Mutating a nanobody against a flagellar protein

The surface this nanobody covers on its target, a flagellar protein, runs from a helix bearing aromatic side chains, through a loop of charged and hydrophobic residues, to a further helical patch.

Target sequence: MDPRIQSLHRPLPIPERRPVNQKPSSSFQQFLQEAKEIKVSKHAMERMRDRKIEISEQTWSQIGERMTEASKKGVDQSLVVLNDAALVVSSKNRTVVTAMDRNEAQSQIFTNINGTMFVYE

Starting nanobody: QVQLVESGGGLVQAGGSLRLSCAASGISLSNYIMGWYRQAPGKERELVAGISSDGRLTYYADSVKGRFTISRDNAKNTVYLQMNSLKPEDTAVYYCAAYGSYYSNDAYWGQGTQVTVSS

The predicted pose of the binder on its target:
């Protein structure tokens, strides 16, 4: 039995399976965008991929809770410190603005940050 | 390991009702956007209904609005699709899917459950 045949019964990533044969459904894409709890900018997404920064859904949930708390306290931009990375987030816009690994964070001067949060992974 | 298991499908007369369930293991659905999709023979898979991780946002395809209701019970790690006033056109394999609500790289699909609506 070809293992690829059995994998057809497993959950599949939608982005890979939405494919060349379908025009994007604007209603579907709009719902997914509206349903996201946190936005990740294209810039931040590319940096996370290039630096192999991987964050679990559980850690993302903690970040989201902290962003909500920060927004209620009037914090606009926050530095989120993780084990091997740092993120700059807009708590007001619930958006990850940029990401960096440990080495980059050591040499970075952070401006316009009025909050810092440590998140255990 | 992550599994989504659909149940509740079957044969039903037009005008009847069915309730589909999708039970998850290996993940907590409280962090996931859930969707019900369907695929009729010879057709492309289409999103039928969606619900945000906290239940505040829902989506319905025009063809099912007013007849289908998506809901979730995060304590039971389960999502439901109540299907009322069923039509022969609703005949399809129905799949549940889970997407990460914070960053969209996680996606899981169930095996599907057959719904057949006879006239």
């Amino acid at each position: 039995m070809d293992p690829r045949i059995q994998s057809l019964h497993r959950p599949l990533p939608i982005p890979e399976r939405r494919p060349v044969n379908q025009k994007p459904s604007s209603s579907f894409q709009q719902f997914l965008q509206e349903a996201k709890e946190i936005k990740v900018s294209k810039h931040a997404m590319e940096r996370m991929r290039d630096r192999k920064i991987e964050i679990s859904e559980q850690t993302w949930s903690q970040i989201g809770e902290r962003m909500t708390e920060a927004s209620k306290k009037g914090v606009d931009q926050s530095l989120v410190v993780l084990n091997d990375a740092a993120l700059v987030v807009s708590s007001k816009n619930r958006t990850v603005v940029t990401a960096m690994d440990r080495n980059e964070a050591q040499s970075q001067i952070f401006t316009n940050i009025n909050g810092t949060m440590f998140v255990y992974e | 390991q992550v599994q989504l298991v659909e149940s509740g499908g079957g044969l039903v007369q037009a005008g009847g009702s069915l309730r589909l369930s999708c039970a998850a293991s290996g993940i907590s659905l409280s962090n996931y956007i859930m969707g019900w999709y369907r695929q009729a023979p010879g057709k492309e898979r289409e999103l039928v209904a969606g619900i945000s991780s906290d239940g505040r946002l829902t989506y319905y395809a025009d063809s099912v609005k007013g007849r289908f209701t998506i809901s979730r019970d995060n304590a039971k790690n389960t999502v439901y699709l109540q299907m009322n006033s069923l039509k022969p056109e609703d005949t399809a394999v129905y799949y549940c899917a889970a997407y990460g609500s914070y960053y969209s790289n996680d996606a899981y699909w169930g095996q599907g459950t057959q719904v057949t609506v006879s006239s």

Residues are numbered sequentially along each chain, without an antibody numbering scheme. Every structure and binding outcome here is computed, and none comes from measurement. Each round mutates the nanobody's working design, the best so far, and is judged against it.

The first round makes I33L/S53N. I33 in CDR1 rests against target F31 and A35, and S53 in CDR2 hydrogen-bonds to target E37. The pair is predicted to impair binding and is dropped. No reliable bound structure emerges, so either the reshaped hydrophobic side chain or the longer polar one could be responsible.

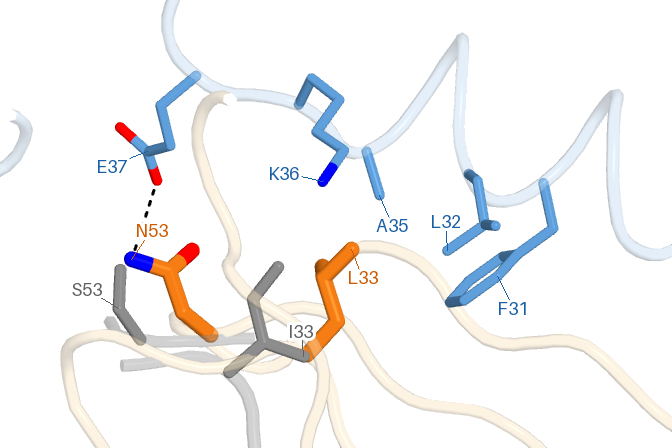
I33L/S53N near target F31, A35 and E37, with old side chains gray, new ones orange and target residues blue. The close-ups each come from a single predicted structure, whose polar contacts are dashed; the discussion ignores those that don't recur across predictions.

Next comes Y32M/Y102R. Y32 in CDR1 only grazes target E57, while Y102 in CDR3 lies against target E37, I38, W60 and S61. With these mutations, predicted affinity falls steeply, and the model cannot place the binder with confidence. Arginine may be a poor substitute for a ring in this partly hydrophobic site, though Y32M could share the blame.

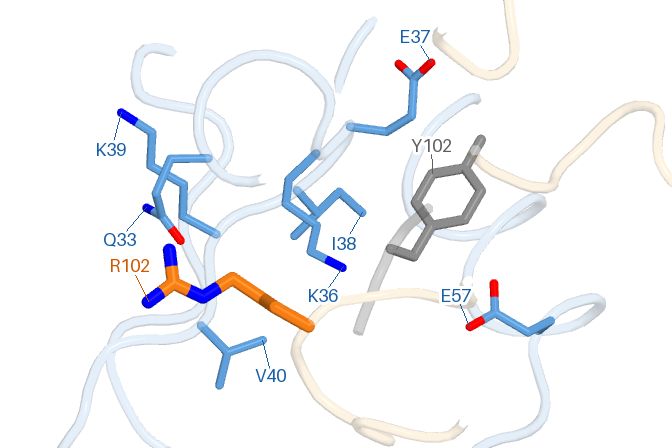
Y102R, laid onto the earlier design's pose, near target E37, I38 and E57.

T58K/Y102H changes the same tyrosine along with T58, a CDR2 residue that brushes target F31. Predicted affinity is maintained, and the working design stays. The binder shifts, with K58 still peripheral and H102 keeping the tyrosine's neighbors while hydrogen-bonding to target E37 and E57. A smaller, polar ring appears acceptable here, though the added bonds bring no net gain.

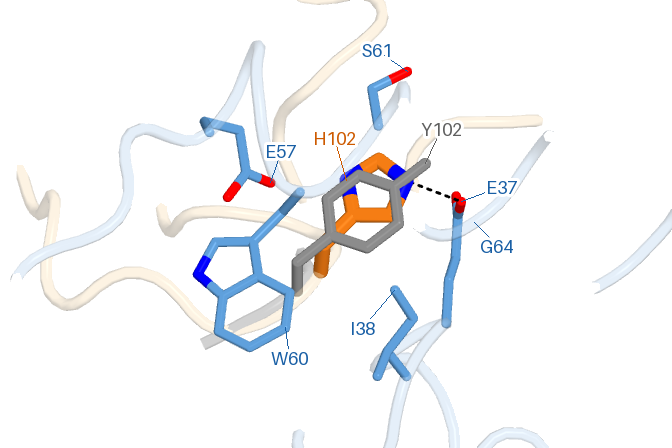
Y102H among target E37, I38, E57, W60 and S61.

S101K alters a CDR3 serine whose backbone hydrogen-bonds to the backbone of target E37. The variant's predicted binding outperforms the working design, and it takes over. Lysine keeps that bond, lies along E37 and forms a salt bridge with it. The binder also resettles, bringing its Y99 against target F28 and L32. A long, positive side chain plausibly suits this acidic spot.

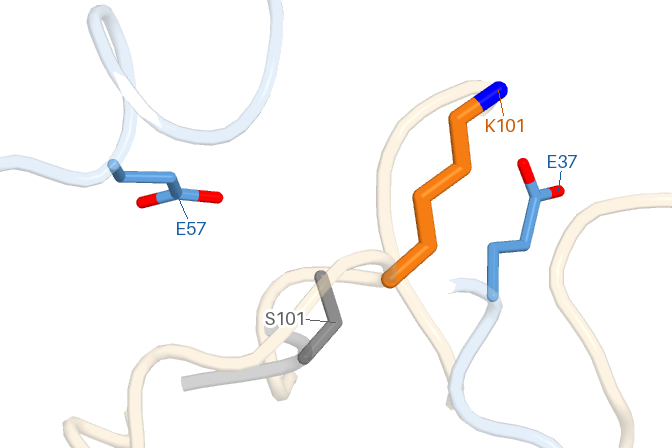
S101K beside target E37 and E57.

S28T adds a methyl group to a CDR1 residue that has no lasting contact with the target. Compared with the working design, this binder shows essentially no change in predicted affinity and is not kept. Threonine stays off the interface too, which likely explains the indifference.

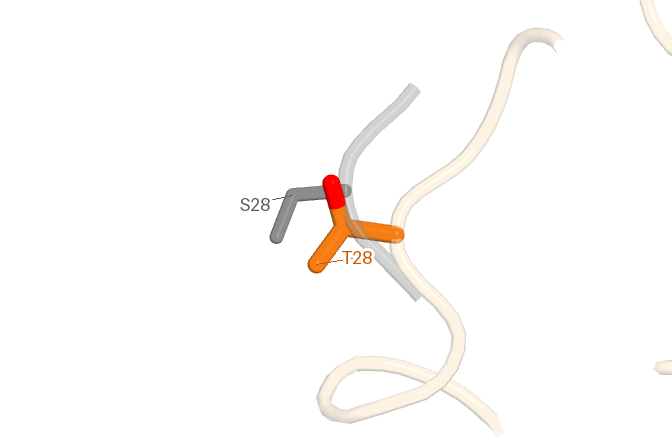
S28T, with no target residue close enough to be drawn.

S52F enlarges a CDR2 serine that lightly touches target F31 and A35. It is expected to weaken binding and is discarded. The ring does pack against target F31, E34 and A35, but the binder moves and its L57 loses those very residues. The new bulk seems to displace an existing contact.

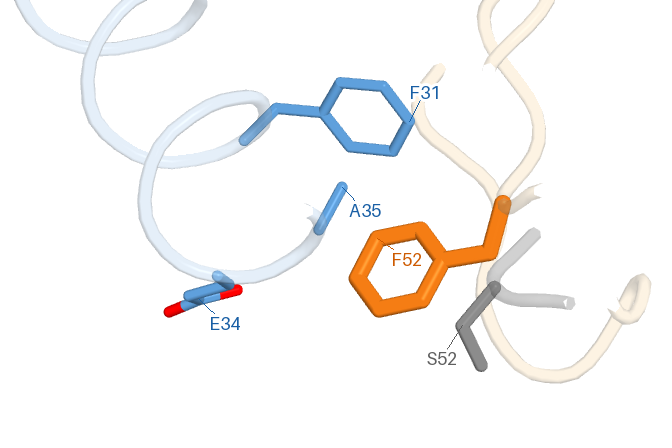
S52F against target F31, E34 and A35.

D54N/A107E removes a negative charge from CDR2 and adds one to CDR3, at positions that make no consistent target contact. Through this pair, predicted affinity rises, and both mutations are carried forward. Neither new residue engages the target steadily. Binder Y102 gains backbone hydrogen bonds to target K36 and E57 while losing one to I38, but the contacts do not clearly explain the gain.

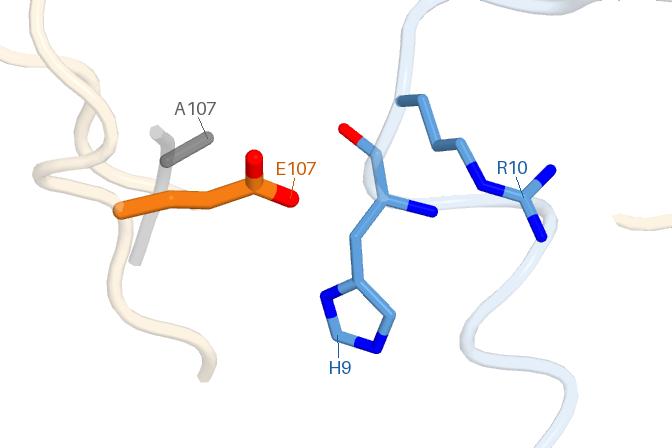
A107E with target H9 and R10.

G100N/Y103T changes two CDR3 residues. G100 makes a backbone hydrogen bond to target K36, and Y103 nestles among target K36, K39, V40, M45 and W60. Predicted affinity is sharply worsened, with no trustworthy bound structure. Threonine is probably too small to replace the ring, and a side chain at 100 may crowd the backbone, but the effects cannot be separated.

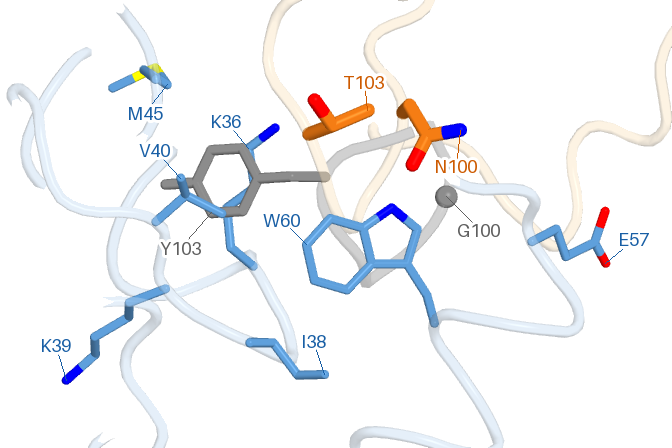
G100N/Y103T near target K36, V40, M45 and W60.

S53T/Y59H acts on CDR2, where S53 hydrogen-bonds to target E37 and Y59 lies on target S27 and F31. This variant is predicted to bind better than the working design and replaces it. T53 only skims E37, while H59 adds target F28 to the tyrosine's contacts. Binder E44, in the framework, now reaches target Q22, and the K101 backbone bonds to target E57. The smaller ring may seat the helix better, though either mutation could contribute.

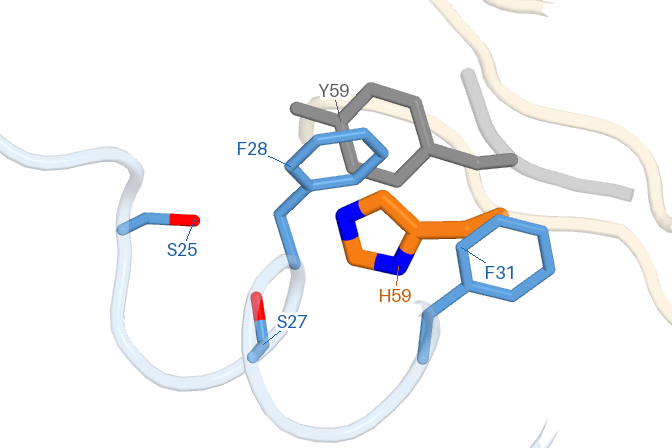
Y59H beside target S27, F28 and F31.

I51Y/Y103S pairs a CDR2 residue at the fringe of target F31 with the tyrosine set against target V40, M45 and W60. Relative to the working design, the binder shows a large loss of predicted affinity. Y51 remains marginal, S103 retains only a faint touch on target K36, and the binder shifts. The emptied hydrophobic site is the likeliest cause.

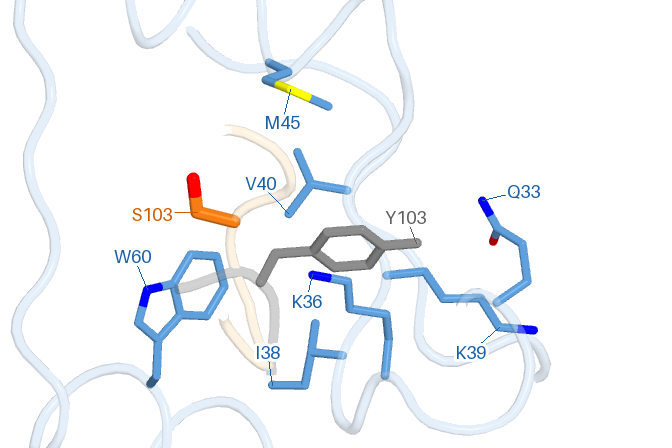
Y103S with target K36, V40, M45 and W60.

L57F/T58M enlarges neighboring CDR2 residues. L57 covers target F31, E34 and A35, whereas T58 scarcely meets F31. The change is predicted to reduce binding and is set aside. In the altered pose, both new residues merely graze F31, and binder E44 leaves target Q22. Leucine seems to fit the helix face better than a rigid ring does.

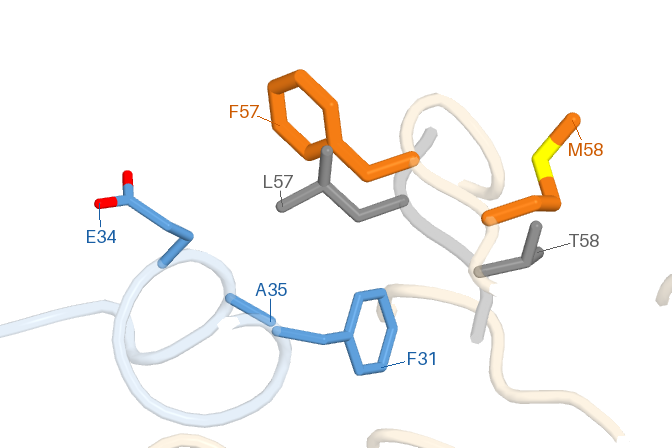
L57F/T58M near target F31, E34 and A35.

Y102W/Y103L replaces both CDR3 tyrosines, the first lying against target E37, I38, E57, W60 and S61, the second reaching V40 and M45. Under these mutations, expected affinity drops a long way, and no dependable complex is modelled. Tryptophan may be too large for its site, leucine too short for its own, or both.

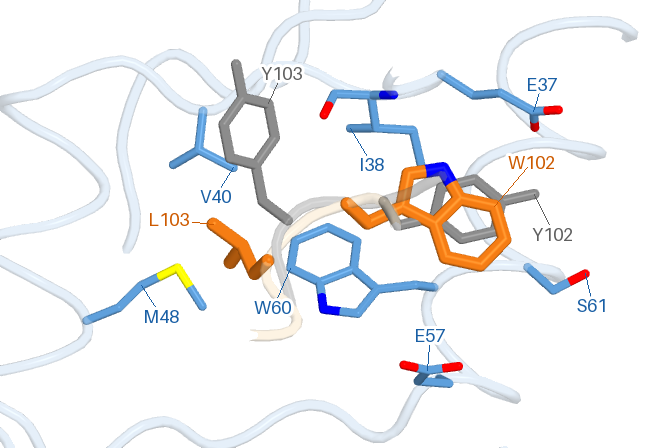
Y102W/Y103L near target I38, V40, E57 and W60.

H59Y/D106Y restores tyrosine where H59 contacts target S27, F28 and F31, and replaces D106, a CDR3 residue lying against target E57 despite their like charges. Predicted affinity is greatly worsened. Y59 gives up F28, Y106 finds no stable partner, and the shifted binder loses the backbone bonds from K101 and Y102 to E57. Any relief of repulsion seems outweighed by the lost fit.

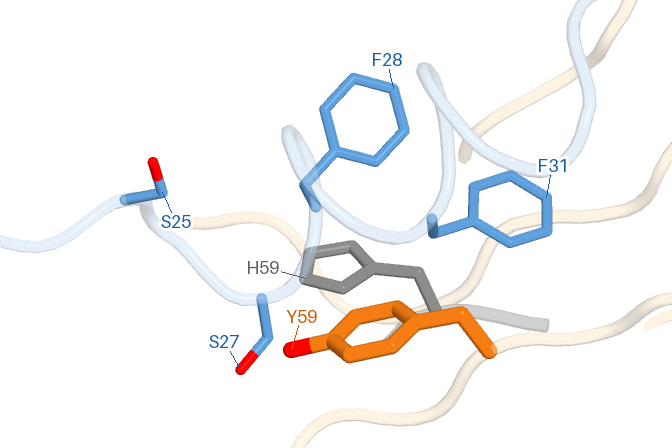
H59Y beside target S27, F28 and F31.

K101G/Y103L removes the side chain lying along target E37 and shortens the one among target K36, K39, V40, M45 and W60. The variant's modelled binding falls far below that of the working design. G101 keeps the backbone bonds but loses the packing on E37. L103 touches target I38, K39, V40 and W60, yet misses K36 and M45. Both losses may count, and hydrophobic character alone looks insufficient at 103.

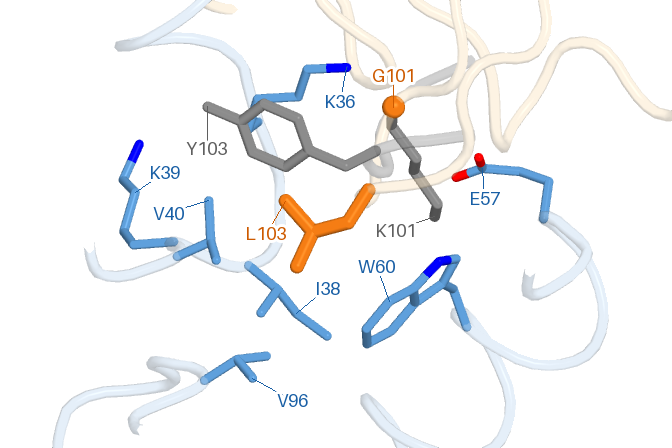
K101G/Y103L near target K36, I38, V40, E57 and W60.

S52N/D106G changes the serine at the edge of target F31 and A35 and the aspartate against target E57. Compared with the working design, this binder shows a loss of predicted affinity. N52 packs on A35, but G106 makes no steady contact, and binder K101 and Y102 again lose their backbone bonds to E57. The aspartate may help position CDR3, although crowding at 52 could also matter.

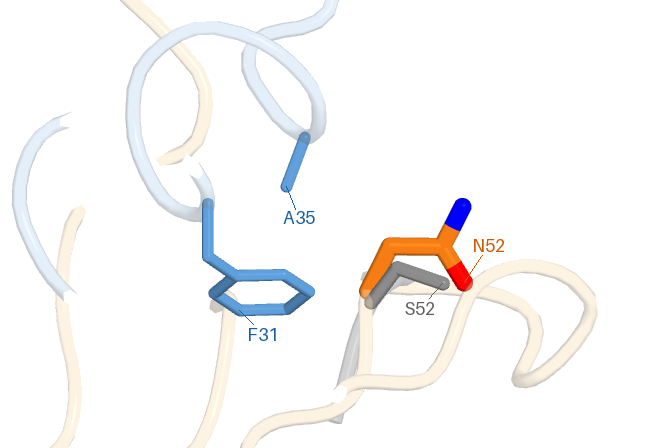
S52N beside target F31 and A35.

Y102F/D106N removes the hydroxyl from the ring against target E37, I38, E57, W60 and S61, and neutralizes the aspartate beside E57. The pair is expected to impair binding and is not adopted. F102 keeps its packing, but N106 loses steady contact, and the backbone bonds from 101 and 102 to target E57 disappear. The same bonds go in every variant that replaces D106, which points toward that position without clearing Y102F.

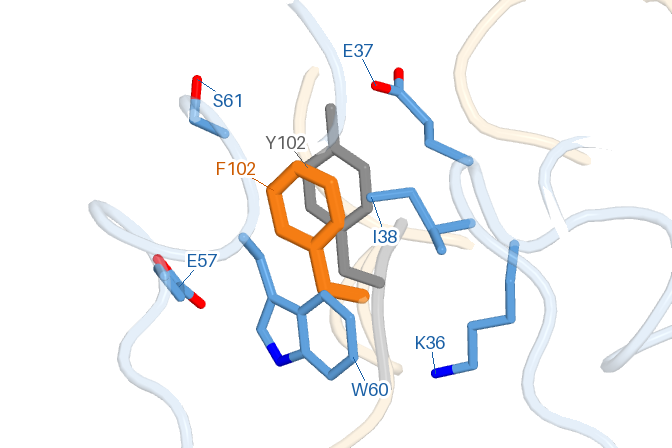
Y102F among target E37, I38, E57, W60 and S61.

The best design overall carries S53T/D54N/Y59H/S101K/A107E. It is predicted to bind far better than the starting nanobody, with a confidently modelled interface.

Final nanobody: QVQLVESGGGLVQAGGSLRLSCAASGISLSNYIMGWYRQAPGKERELVAGISTNGRLTHYADSVKGRFTISRDNAKNTVYLQMNSLKPEDTAVYYCAAYGKYYSNDEYWGQGTQVTVSS

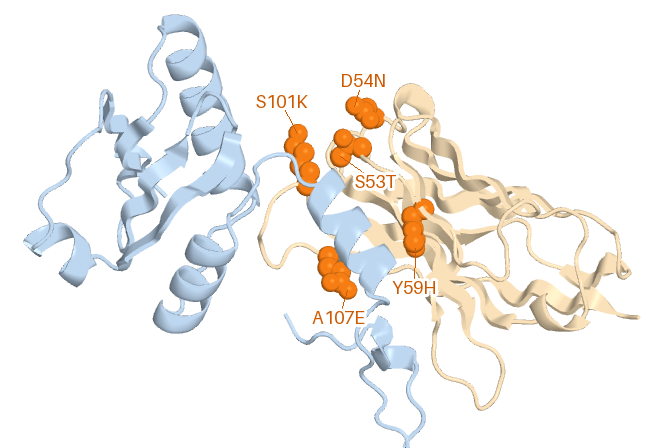
The final complex, with the target pale blue, the binder pale orange and side chains that differ from the start as orange spheres.

Against this target, the predictions favor a CDR3 that hydrogen-bonds through its backbone to target K36, E37 and E57 and presents rings toward W60. Binder Y103 looks especially important, since every variant replacing it is predicted to bind far worse, though each carries a second mutation. Position 102 appears to suit tyrosine or histidine, while variants with arginine or tryptophan fare poorly. Lysine at 101 is the one isolated gain and still lies along target E37 in the final model, although the salt bridge is no longer seen. G100 and D106 seem best left alone, even with the like charge beside the latter.

On the target helix bearing F28, F31 and A35, the predictions favor moderately sized aliphatic side chains at binder I33, L47 and L57, with histidine at 59 and a small residue at 52. Binder E44 adds a hydrogen bond to target Q22. The predictions argue against extra bulk at 52 or 57, against giving up the ring at 103, and against removing an apparent charge clash without checking the contacts around it.